Minibinder variants against a clostridial YlbF family regulator

Target, a YlbF family regulator from Clostridia: MYIYDRAHQLAADIKQSEEFKTYKALKYELYAEETTKSLLKQYKQAQFEAQAMVMSGQQPSEELMDKLKKVGEVLAFNPKVTEFFAAEYKFNTIVSDIYKIIGDACELDTGLFEQE

Starting binder: SARRELRRRLRRAVREVRRVLDRSEENPGEAFDALKEIGRKLKKELRKIARRNGMSDEEMKRVIVRFLFRQPELFFNPLFFFFVVALLS

Here is the predicted structure of the unmutated complex.
């Protein structure tokens, strides 16, 4: 069955999208500067930690939230960083939309994305 | 009930946040400021709802955290997280 050939083609098309190219170009530019790269990694690591706690139904610690706030504020001083975060949102929306298309077509129960 | 009232207000706020995020590429700096303001304003309103209904701050935060779990595609976005930080700080 060639269903996986189609999946690989979709992945290739995603990589050629303007949204992916914009996201990658901004990431490459920002990661070329060592201080910005370090702050972005710290923010992302703290974000993942907070997300893991929230997904388990737990409250992120005050220390973790304070770190996110402080690092995020320093990052937001750089307009290229806010451009990068906006580009990431736009790209993630495409991926989420593709996920929804598949789920709807196959009548999958995607309860992780349900809202009350 | 208090939980339904909190969730209704949270849904409205997330719709507002999504509108800001959808337009964020046009002016990312304004998006950042708007998200922080929405989070701060929402925290204040949710505390009022909780106190009027005799709900503890701990129970209110549990409702908020559970609600945020249901937004995984937004929750992984760093801009959305500025709203989360303002709300939970």

All structures were modelled, and whether a mutation strengthened, weakened or maintained binding was decided by computation, not by measurement.

1. S24W was made in helix 1 of the starting binder, the initial reference. Computed binding went down sharply. S24 had only grazed target A86 and Y89, and with tryptophan there the binder could no longer be placed reliably on the target. The large indole ring may not have fitted so close to the target helix. The mutation was dropped.

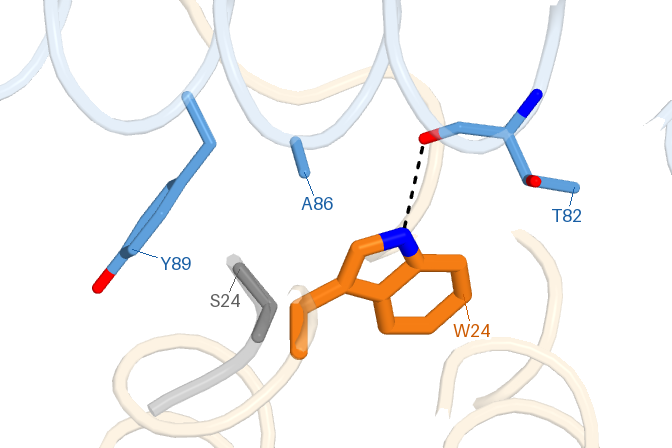
S24W beside target T82, A86 and Y89, with the old side chain in gray, the new one in orange and target residues in blue. In every panel, a dashed line is a polar contact in that particular model; the text goes by what most predictions agree on, which may be fewer bonds.

2. G29S+F81W changed binder helices 2 and 5, and predicted affinity increased. G29 had scarcely reached target T82, whereas the serine hydrogen-bonded to it. W81 kept the phenylalanine's packing against target Q47, A50 and L68 and extended it to Q51, while binder F75 gained contact with target M55. Either the added hydroxyl or the broader ring could have helped, as they were not tested apart. This variant became the reference.

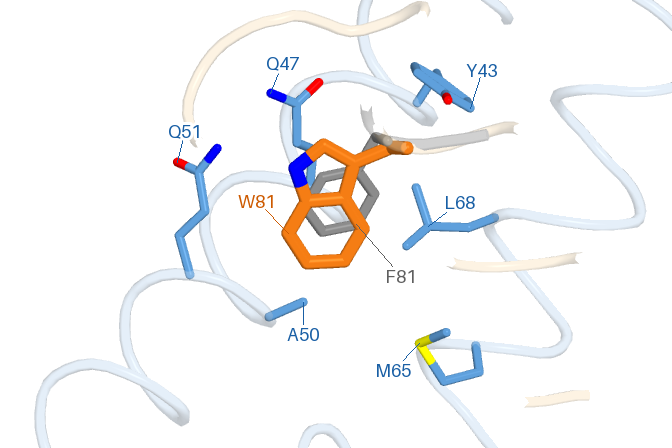
F81W among target Y43, Q47, A50, Q51, M65 and L68.

3. F32P, in binder helix 2, was expected to enhance affinity. Proline still rested against target A76 and T82 but did not reach F85. Binder F82 exchanged target Y43 for A76, binder F75 left target M55, and binder F76 lost a backbone hydrogen bond to target Q47. These contacts did not readily explain the gain, though a compact residue may have let the helix sit better, and proline is often tolerated near the start of a helix. P32 was carried forward.

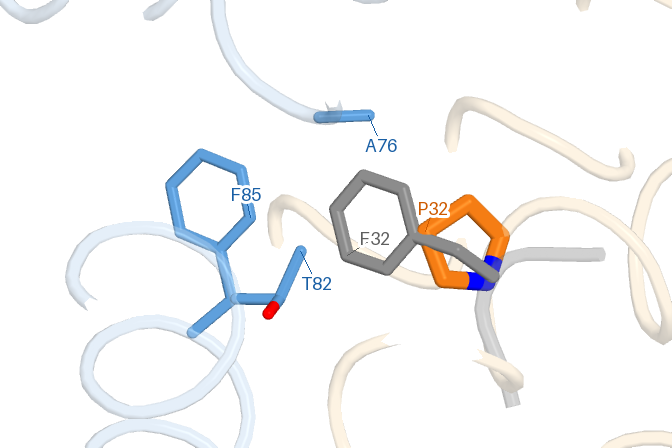
F32P with target A76, T82 and F85.

4. With F76Q in binder helix 4, computed binding stayed about level. F76 had lain against target Q51 and made a backbone hydrogen bond to K44; Q76 made one to target N92 instead. Binder V65 gained target P60, but binder L21 and D22 let go of target Y89, and binder P78 lost its packing with target Y43. The ring at position 76 appeared dispensable. The reference was kept.

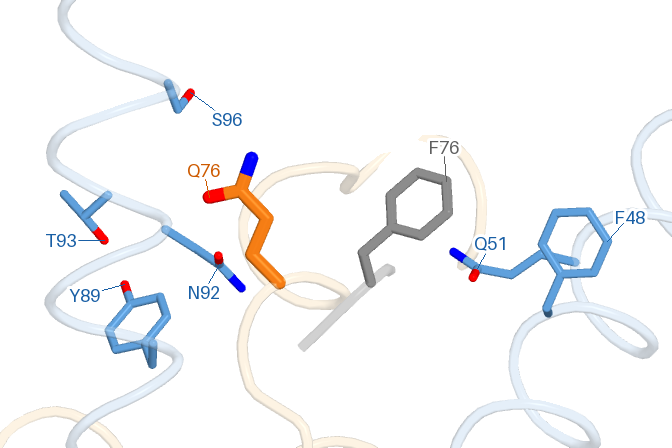
F76Q with target F48, Q51, Y89, N92, T93 and S96.

5. F75H+V85I, in binder helices 4 and 5, left predicted affinity essentially unchanged. Histidine preserved the packing against target Q51 and added a hydrogen bond to it. Isoleucine held target L68 and K69 but lost M65. Elsewhere, binder V65 and F69 gained packing around target P60, while binder P78 lost target Y43 and binder F76 lost target Q51. Gains and losses may have cancelled, and neither mutation was retained.

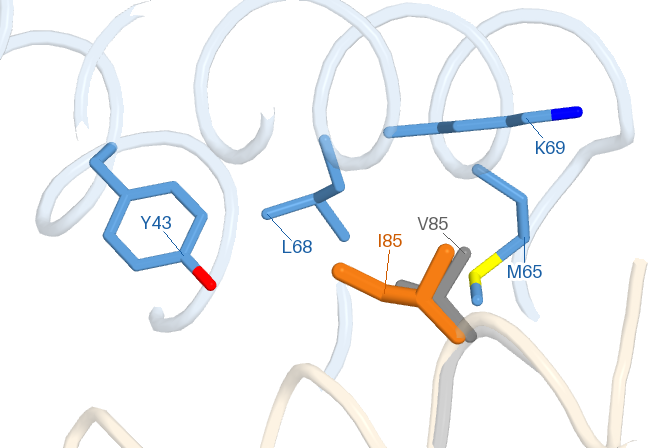
V85I next to target Y43, M65, L68 and K69.

6. P32Q+N77I altered binder helix 2 and the loop between helices 4 and 5. Predicted affinity decreased greatly. Q32 hydrogen-bonded to the backbone of target A76 and lay against P79 and T82. N77 had packed against target Y89, whereas I77 only brushed target Q47. The binder shifted on the target, trading several other contacts along the way. This variant alone could not divide the loss between the two mutations, and both were discarded.

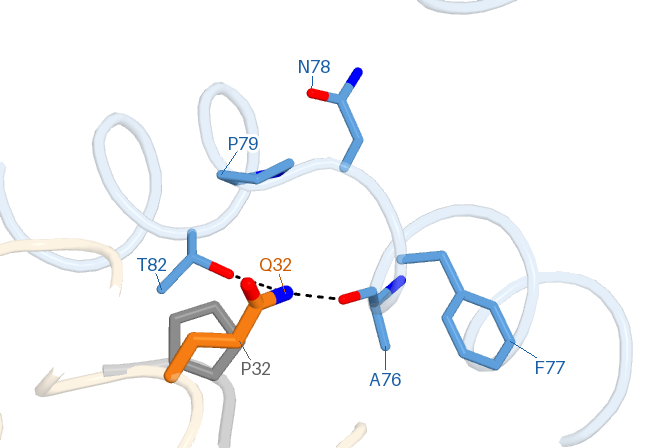
P32Q near target A76, F77, N78, P79 and T82, with the old binder laid onto the new pose.

7. K61N, in binder helix 3, was expected to preserve affinity. The lysine had made only glancing contact with target Q59, and the asparagine both packed against it and formed a hydrogen bond. A polar bond at the rim of an interface competes with water, which may be why this one brought no net benefit. The reference kept K61.

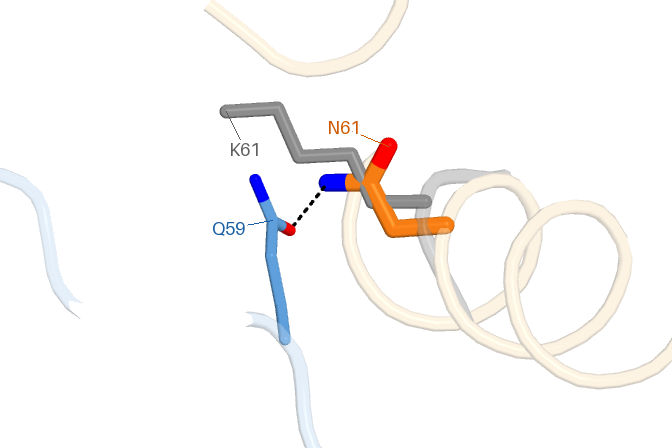
K61N beside target Q59.

8. K36R+F69W was introduced into binder helices 2 and 3, and computed binding held steady. K36 had skimmed target E73, and arginine spread similarly light contact over G72, E73 and A76. At binder position 69, the ring moved from target Q51 and V54 to M55. Binder F75 also met target M55, and binder F76 regained its backbone hydrogen bond to target Q47. The larger side chains seemed to redistribute contact without improving the fit, and the pair was not adopted.

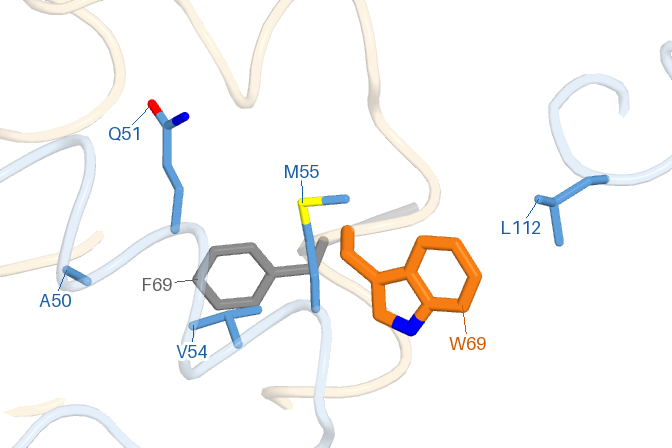
F69W with target A50, Q51, V54, M55 and L112.

9. P32Q on its own was expected to reduce affinity substantially. Proline's packing against target A76 and T82 gave way to a hydrogen bond with T82. A flexible, polar amide was probably a poor substitute for a compact hydrocarbon surface beside the methyl groups of these target residues. This mutation was therefore sufficient for a large predicted loss without N77I, and P32 stayed.

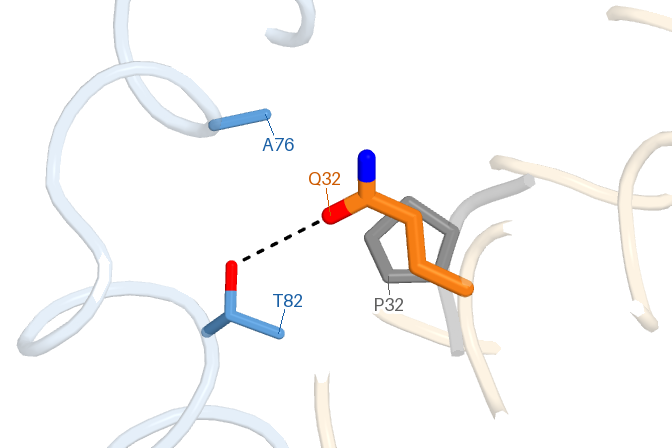
P32Q facing target A76 and T82.

10. After F82E in binder helix 5, computed binding went down steeply. F82 had covered target G72, A76 and F85, a nonpolar patch where glycine and alanine leave room for a ring. The glutamate variant gave no dependable model of the complex. Removing the ring and bringing a charge to this patch was the likely cause. The reference was unchanged.

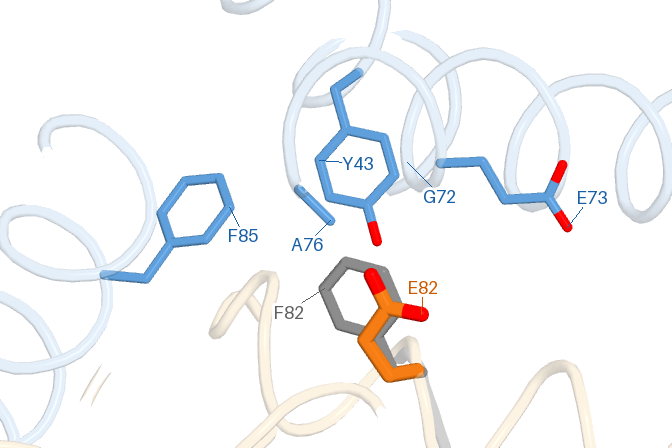
F82E with target Y43, G72, E73, A76 and F85.

11. P32A+E73R, in binder helices 2 and 4, made no appreciable difference to predicted affinity. Alanine lost target A76 and only just reached T82. Binder E73 had hardly met target S96, whereas arginine packed against it and formed a salt bridge with target D97. Binder S29 regained a hydrogen bond to target T82, and binder V85 lost target M65. Both mutations may have been neutral, or the salt bridge may have offset a cost at position 32. Neither was kept.

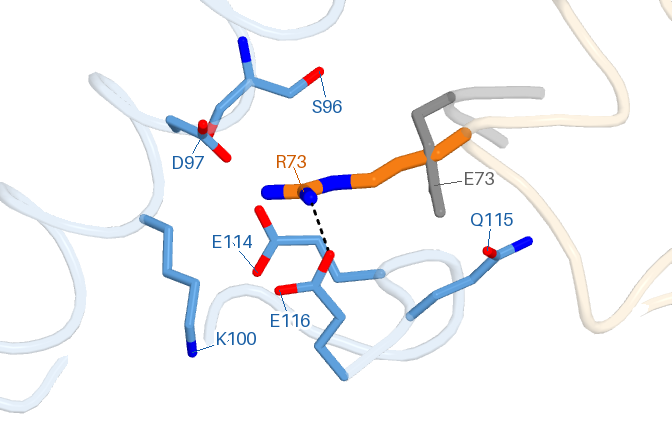
E73R with target S96, D97, K100, E114, Q115 and E116.

12. P32F+K36N placed two mutations in binder helix 2, and predicted affinity decreased. Phenylalanine contacted target A76 but not T82, and N36 gave up the lysine's faint contact with target E73. Binder F82 lost target A76, although binder F76 recovered its backbone hydrogen bond to target Q47. The result agreed with the preference for proline in variant 3, but K36N could have contributed. The pair was set aside.

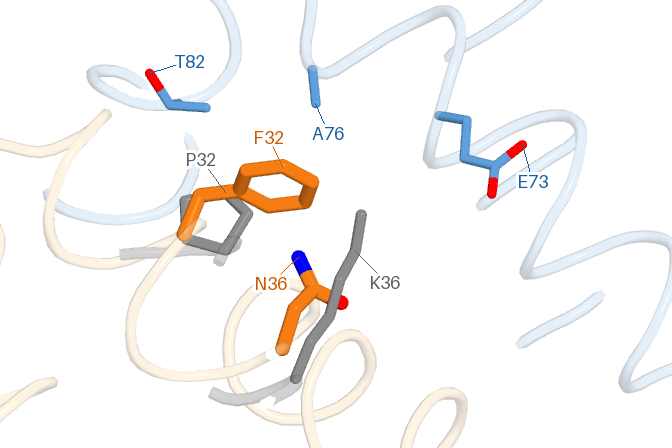
P32F+K36N near target E73, A76 and T82.

13. With F75L in binder helix 4, computed binding went up. Leucine packed against target Q51 as phenylalanine had, so the contact differences lay elsewhere: binder N77 gained a hydrogen bond to target N92, binder V65 reached target P60, and binder F76 left target Q51. The smaller side chain may have allowed the neighbouring loop to settle more favorably. This variant became the reference.

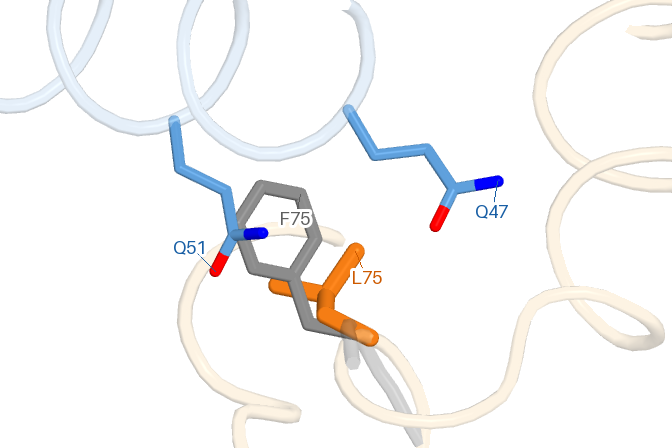
F75L beside target Q47 and Q51.

14. S24D, in binder helix 1, was expected to reduce affinity. Serine had lightly touched target A86, and aspartate found no stable partner. Nearby, binder L21 and D22 lost target Y89 and binder P28 lost target A86, while new contacts appeared at binder S29, F69 and E73. Together with S24W, this suggested that either bulk or negative charge here disturbed the seating of helix 1. S24 was retained.

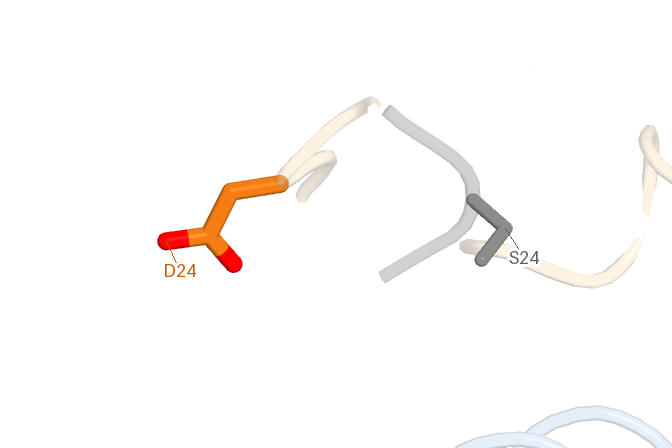
S24D with the old binder laid onto the new pose and no target residue close enough to be drawn.

15. N77I was made alone in the binder loop, and predicted affinity decreased sharply. Asparagine had packed against target Y89 and hydrogen-bonded to N92. Isoleucine did neither, merely grazing target Q47, and the binder shifted as it had in variant 6. A branched, nonpolar side chain cannot replace the amide's hydrogen bonding and may also have strained the turn into helix 5. The reference kept N77.

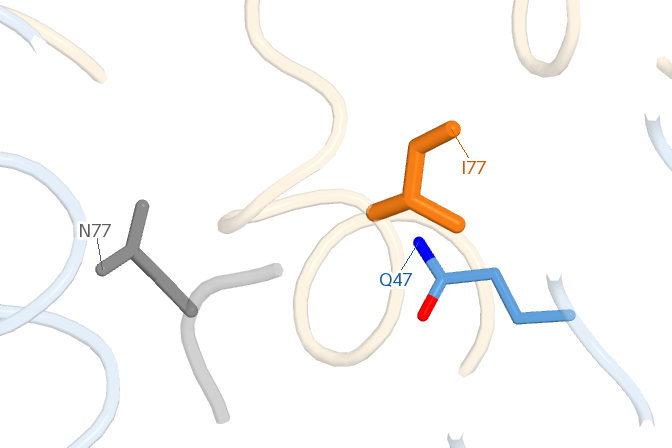
N77I near target Q47, with the old binder laid onto the new pose.

16. R62P, in binder helix 3, left computed binding about where it was. Both arginine and proline made only marginal contact with target Q59, and the adjacent binder K61 now packed against that residue. Position 62 apparently contributed little to the interface, and any cost of proline to the helix did not show in the prediction. The mutation was not carried forward.

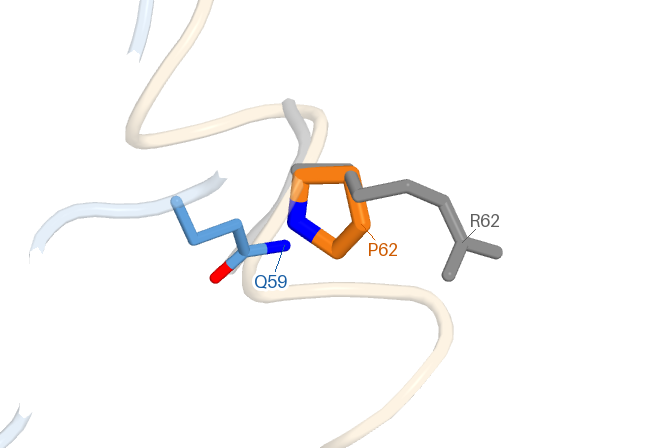
R62P next to target Q59.

17. F82Y, in binder helix 5, was expected to maintain affinity. Tyrosine kept the packing against target G72, A76 and F85, added Y43, and hydrogen-bonded to the backbone of G72. Set against F82E, this suggested that the aromatic ring mattered most, with the new hydrogen bond perhaps only repaying the cost of taking the hydroxyl out of water. F82 remained.

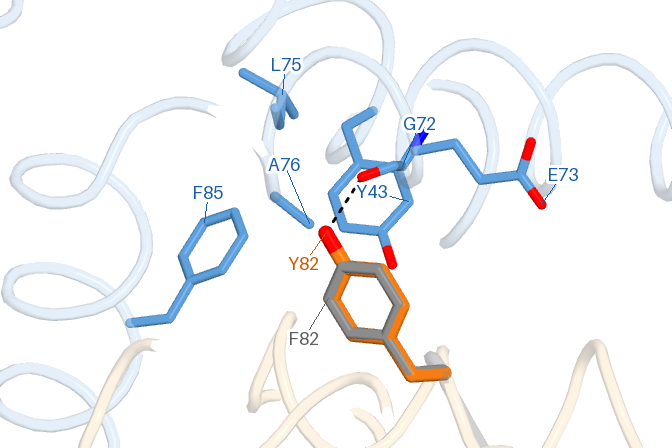
F82Y among target Y43, G72, E73, L75, A76 and F85.

The best design was variant 13, which carried G29S+F32P+F75L+F81W. Its predicted affinity was far higher than that of the starting binder, and its interface was modelled with confidence.

Final binder: SARRELRRRLRRAVREVRRVLDRSEENPSEAPDALKEIGRKLKKELRKIARRNGMSDEEMKRVIVRFLFRQPELLFNPLFWFFVVALLS

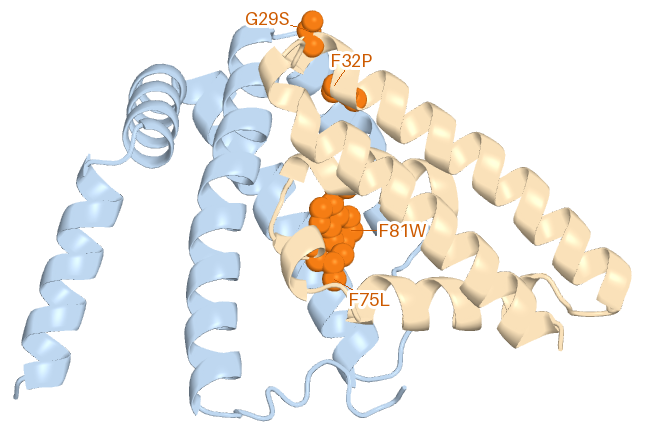
The whole final complex, with the target in pale blue, the binder in pale orange and side chains that differ from the start as orange spheres.

Against this target, the predictions favored a hydrophobic face on binder helix 5. Position 82 called for an aromatic ring, phenylalanine or tyrosine, over target G72, A76 and F85. Around it, binder P78 and L79 met target F85, and binder V85 and L88 met target M65. Binder W81 spanned target Q47, A50, Q51 and L68, although its benefit was seen only together with G29S. Just before this helix, leucine was preferred to phenylalanine at position 75, against target Q51, and asparagine suited position 77, beside target Y89 and N92.

On the first two binder helices, the predictions favored a compact, nonpolar residue at position 32, best represented by proline against target A76 and T82, and a small, neutral serine at position 24. Binder L21 and D22 held target Y89, and binder E25 formed a salt bridge with target K90, though these positions were never varied. The choices to avoid were tryptophan or aspartate at binder position 24, glutamine or, less severely, phenylalanine at 32, isoleucine at 77 and glutamate at 82. Binder positions 61, 62 and 76 tolerated the substitutions tried, and an added hydrogen bond or salt bridge was no guarantee of higher predicted affinity.